# Side-chain edits in a minibinder against FliG

The target is FliG from Spirochaeta thermophila, a switch protein of the bacterial flagellar motor.

Target sequence: MKARIPHERILKEARRLDPVSLHNILMRTPDAEIAIPLLFMGEAEQRFLLSVLSEEKAARIRALMGRLQRVKIPYEMYSEVVKNLLIRLQGGRPPDVGTYYRPGIPRG

Starting binder, 84 residues: SSSSSFDSPDGEIILIATMIAVKKGKIKDPKVESLAKRMRNVEGNDEEEFKKLLKELYKVLKKYADENETIKQFLEVFYLEELQ

Predicted complex (target, then binder):
């Protein structure tokens, strides 16, 4: 149970990637889809993931996290966002954008 | 062309919460589902269309705020600023 907390799976996948790949994936990920999982992580883990991003994106995500603390996030929302982020980190594409993705090609 | 993809973190939060509510059956309203689908398919540089759809989604979601505390909290924190 504790070793399989959903956001810990995100951290495991992020640590397996080389820094350039992790940066590219997270820079393409919507701010909200990063901010929600970060709320449930510790400070060291938050710092790790935020340090991978540009200063501008990291600042936006920190601000978003502050506002998200003012609402109660339903587990279903957290669970779906974590699942989609895991798919992105594993080289996949979340269900809502298609069945596969080729770099450098706009949405088809 | 478009100088950047439209980035509306507040609108994205509302969209995610709406899509989850629809998927879990907490909102059974074809208009809400249609608006959420349309918002998801807006091209990244079409800020005007996204804001228009977000305004329409807000109007429909307001009637759920009285009976759904989660919707109420999200609209109060995130959605209201984008109507300015």

The site is largely helical, with nonpolar target residues such as Leu64, Leu68, Val71 and Met77 among charged ones such as Arg60, Arg67 and Glu80. The binder meets it mainly through helices 1 and 4. All structures and binding outcomes here are computed, and none has been tested experimentally.

Trial 1. Arginine goes in place of binder Ile20, which rests against target Glu76, Met77 and Glu80. The edit is predicted to be strongly unfavorable for binding. No reliable binding arrangement emerges. Despite the nearby glutamates, the position probably needs a nonpolar side chain to cover Met77.

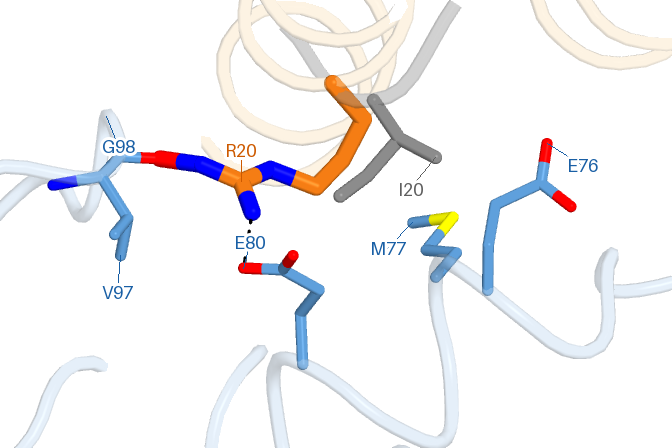
Arginine in place of Ile20 near target Glu76, Met77 and Glu80, with the old side chain gray, the new one orange and target residues blue. Here and below, any dashes link polar atoms that lie close in one sampled model; the text follows the consensus of the predictions, so the two can differ.

Trial 2. Lysine goes in place of binder Phe78, which contacts target Leu64, Arg67, Leu68 and Val71. This variant is predicted to bind far less avidly than the running best. It cannot be placed with confidence, plausibly because a positive charge suits neither the nonpolar patch nor Arg67.

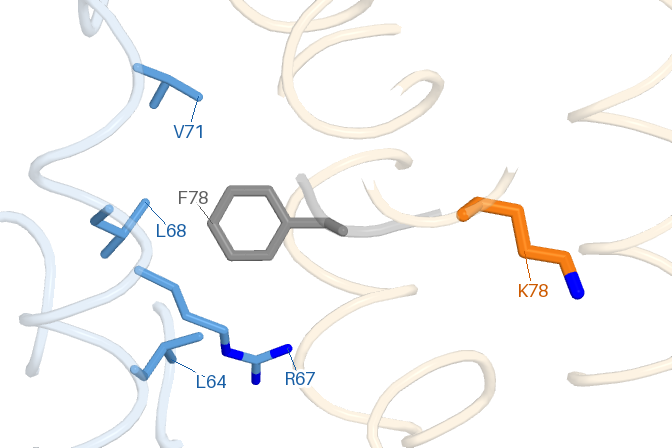
Lysine in place of Phe78, laid onto the earlier design's pose, with target Leu64, Arg67, Leu68 and Val71.

Trial 3. Arginine goes in place of binder Lys24, which lies against target Glu76. The prediction is a roughly neutral change, and Lys24 stays. The binder moves, but arginine keeps the contact, so either long, positive side chain seems to serve.

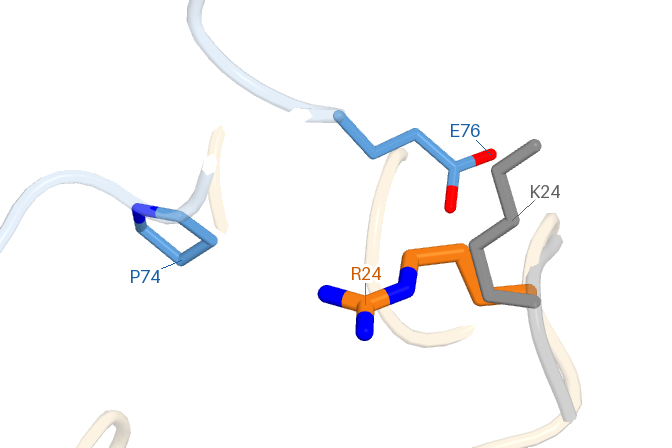
Arginine in place of Lys24, with target Pro74 and Glu76.

Trial 4. Phenylalanine goes in place of binder Pro9, which touches target Leu64. The modeled complex suggests looser binding. The binder repositions, and the ring meets target Asp31, Arg60 and Arg107 instead. Trading a nonpolar partner for charged ones may explain the loss.

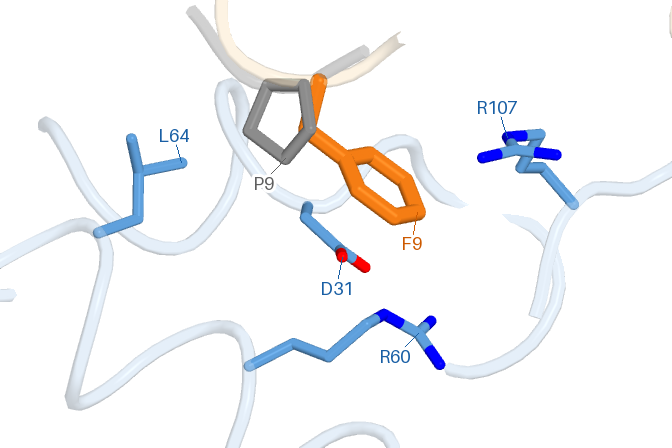
Phenylalanine in place of Pro9, with target Asp31, Arg60, Leu64 and Arg107.

Trial 5. Tyrosine goes in place of binder Phe78, the ring against target Leu64, Arg67, Leu68 and Val71. The edit appears highly detrimental to predicted binding. As with lysine, no dependable placement is found. The patch seems to reject polar groups, even a hydroxyl added to the same ring.

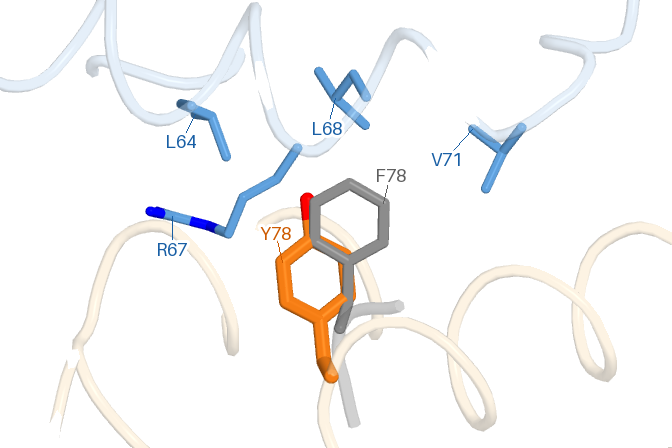
Tyrosine in place of Phe78, with target Leu64, Arg67, Leu68 and Val71.

Trial 6. Valine goes in place of binder Ile13, which contacts target Ala32, Ile36, Leu64 and Leu68. The edit is predicted to favor binding and joins the running best. Valine keeps only the leucine contacts, and the binder settles differently. Being one carbon smaller may let helix 1 seat more comfortably.

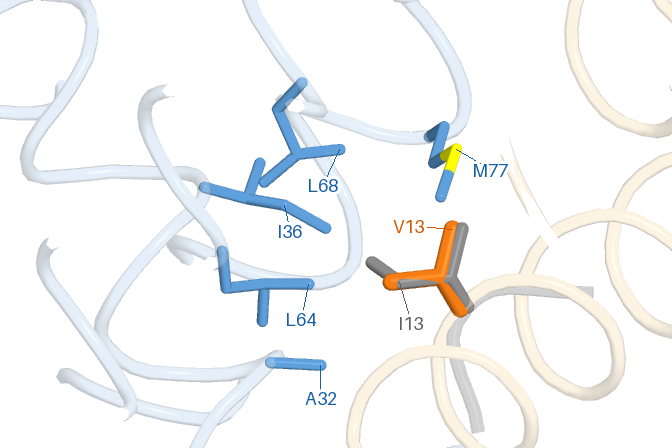
Valine in place of Ile13, with target Ala32, Ile36, Leu64, Leu68 and Met77.

Trial 7. Phenylalanine goes in place of binder Ile16, which lies on target Met77. The variant is expected to bind much less avidly than the running best. The ring reaches both Met77 and target Val81, but the binder is displaced, suggesting too much bulk for the space.

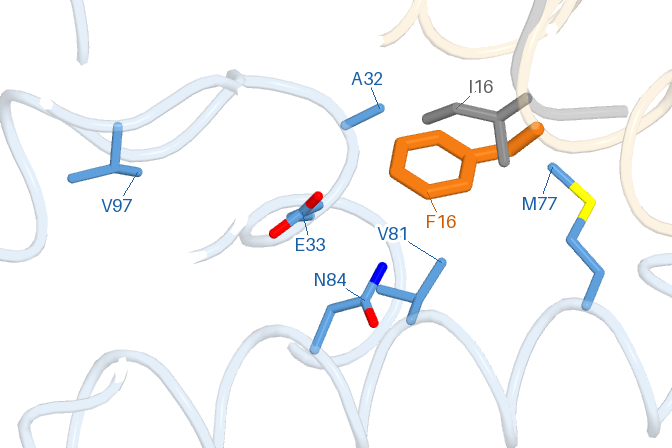
Phenylalanine in place of Ile16, with target residues including Met77 and Val81.

Trial 8. Arginine goes in place of binder Lys37, a helix 2 residue with no consistent target contact. The model points to a better binder, and the edit is carried forward. Arginine only grazes target Tyr100 and Tyr101, but the binder reorients and its Arg40 forms a salt bridge with target Glu33. The benefit may therefore be indirect, and it comes despite new like-charge pairings: binder Arg40 with target Arg88, and binder Glu43 with target Glu33.

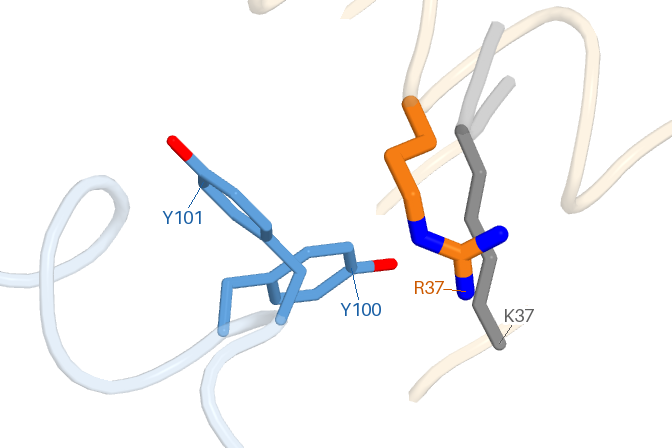
Arginine in place of Lys37, with target Tyr100 and Tyr101.

Trial 9. Asparagine goes in place of binder Asp7, a loop residue salt-bridged to target Arg60. The modeled complex suggests tighter binding, so Asn7 enters the running best. It still lies against Arg60, without the salt bridge. Removing a negative charge might ease repulsion from target Asp31, close by in the starting design, but the contacts do not establish this.

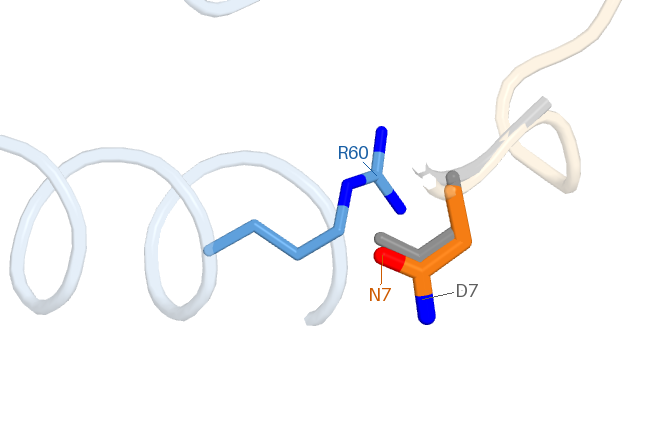
Asparagine in place of Asp7, with target Arg60.

Trial 10. Threonine goes in place of binder Val77, which touches target Arg67, Arg70 and Val71. In the model, this appears very damaging to binding. The Arg70 contact disappears, as do those of binder Asn7, Met19 and Glu43, although binder Arg40 gains a salt bridge with target Asp96. Threonine resembles valine in shape, so its polar hydroxyl is the likely problem.

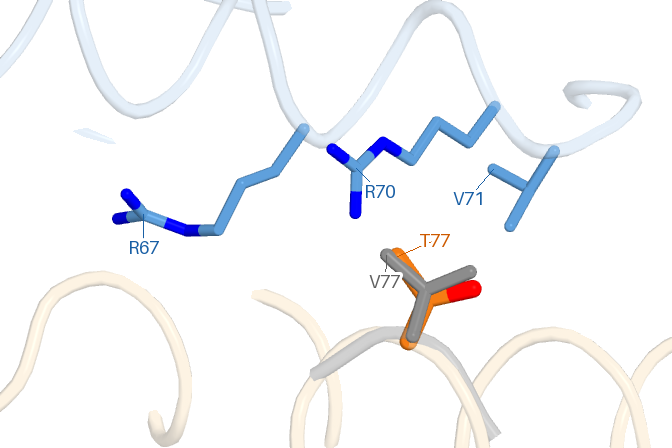
Threonine in place of Val77, with target Arg67, Arg70 and Val71.

Trial 11. Glutamate goes in place of binder Asp10, which forms a salt bridge with target Arg67. The edit is computed to be strongly unfavorable for binding. The bridge survives and binder Val77 gains a backbone hydrogen bond to Arg67, while binder Met19 leaves target Tyr100. The longer side chain may disturb the fit, though these changes hardly explain so large a loss.

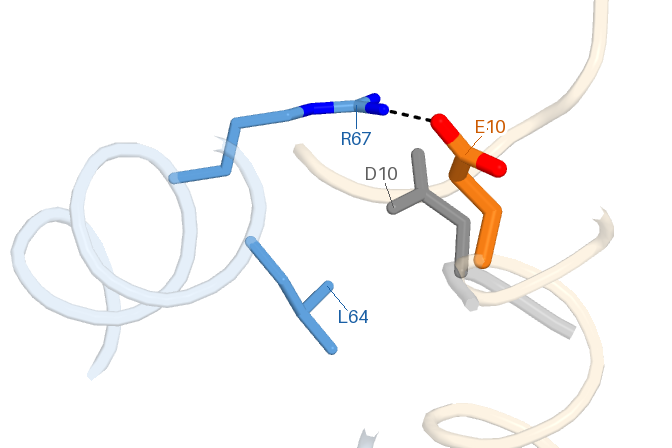
Glutamate in place of Asp10, with target Leu64 and Arg67.

Trial 12. Lysine goes in place of binder Glu33, which just brushes target Tyr100. The variant is predicted to bind less avidly than the running best. Lysine finds no lasting partner, binder Glu43 leaves target Pro30, and binder Arg40 meets target Asp96. The charge reversal may act indirectly, by rearranging this edge of the interface.

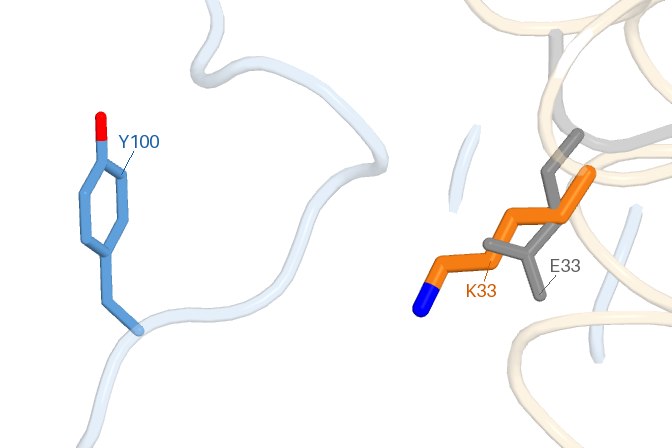
Lysine in place of binder Glu33, with target Tyr100.

Trial 13. Valine goes in place of binder Phe74, which covers target Val71 and Met77. The prediction is a much worse binder. Valine reaches only Val71, the binder moves, and its Phe78 loses Val71. The large ring probably spans the two target residues and steadies helix 4.

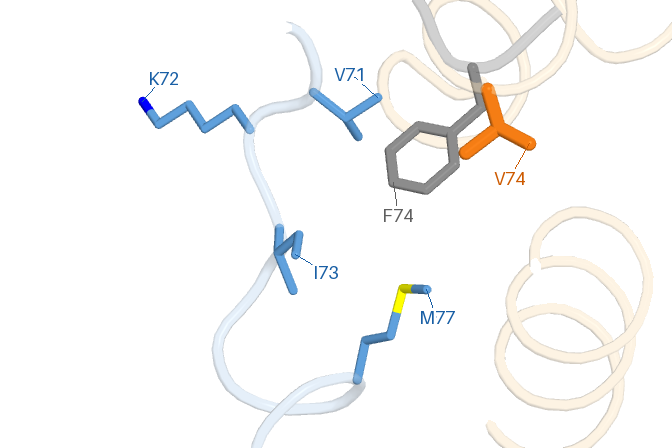
Valine in place of Phe74, with target Val71, Lys72, Ile73 and Met77.

Trial 14. Asparagine goes in place of binder Ser1, which has no regular contact with the target. The modeled complex suggests far looser binding. Asparagine makes no steady contact either, yet the binder shifts, parting its Met19 from target Tyr100 and its Glu43 from target Pro30. No local interaction explains this.

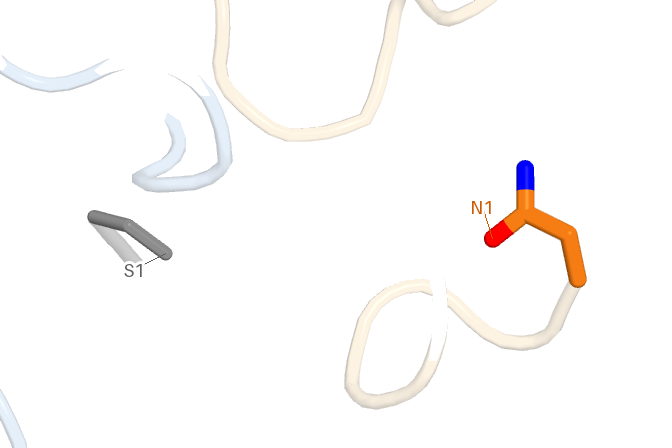
Asparagine in place of Ser1, with the old binder laid onto the new pose and no target residue close enough to draw.

Trial 15. Tyrosine goes in place of binder Glu12, which touches target Pro30 and, despite the negative charge of target Asp31, hydrogen-bonds to the backbone of Asp31 and Ala32. The edit appears severely detrimental to computed binding. Tyrosine keeps Pro30 and hydrogen-bonds to target Glu33, but the backbone bonds vanish. They probably anchor helix 1 better than their replacement does.

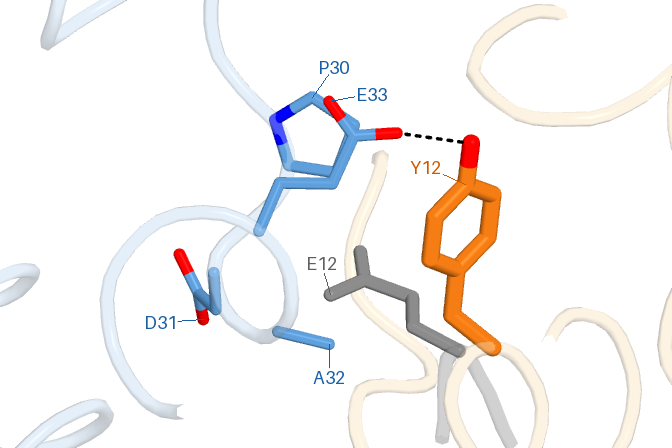
Tyrosine in place of Glu12, with target Pro30, Asp31, Ala32 and Glu33.

Trial 16. Histidine goes in place of binder Phe6, which lightly touches target Arg60. The edit is predicted to be unfavorable for binding. Histidine sits more fully against Arg60 while binder Asn7 loses that contact, apparently a poor exchange.

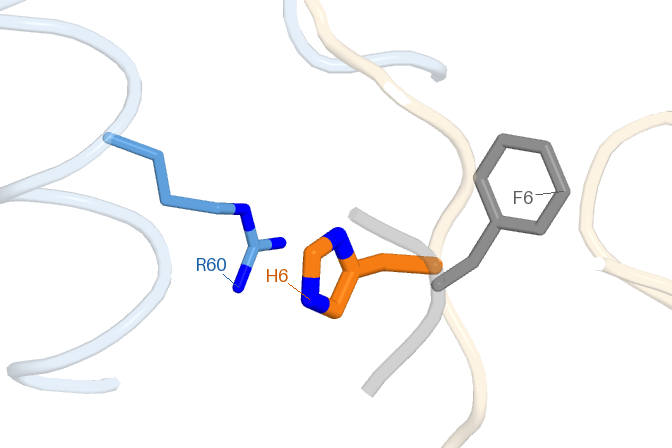
Histidine in place of Phe6, with target Arg60.

The best design overall comes from trial 9 and carries Asn7, Val13 and Arg37. It is predicted to bind far better than the starting design, with a confidently modeled interface.

Final sequence: SSSSSFNSPDGEVILIATMIAVKKGKIKDPKVESLARRMRNVEGNDEEEFKKLLKELYKVLKKYADENETIKQFLEVFYLEELQ

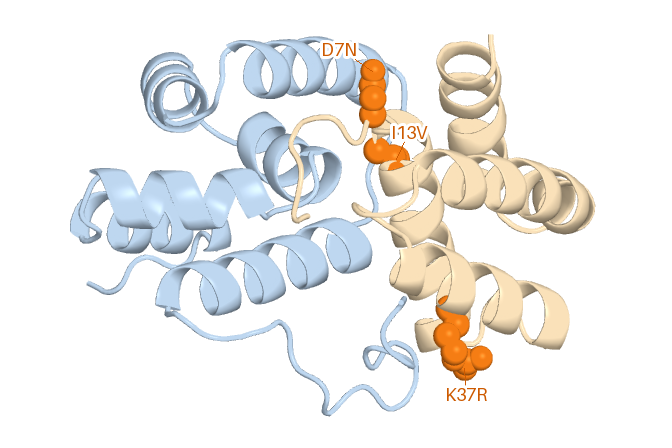
The final complex, with the target pale blue, the binder pale orange and side chains that differ from the start as orange spheres.

The predictions favor a closely fitted nonpolar core over target Leu64, Leu68, Val71 and Met77. On the binder, that means phenylalanine at 74 and 78, valine at 13 and 77, and isoleucine at 16 and 20. They disfavor charge or polarity at 20, 77 and 78, an aromatic ring at 9 or 16, and a smaller side chain at 74.

Around that core, they favor binder Asp10 over the longer glutamate against target Arg67, Glu12 bonded to the backbone of target Asp31 and Ala32, and Phe6 and neutral Asn7 beside target Arg60. Arginine is preferred at binder position 37, either lysine or arginine serves at 24, and Ser1 and Glu33 of the binder are best kept. Fit seems to matter more than added contacts, since a smaller side chain and a lost salt bridge each accompany a predicted gain.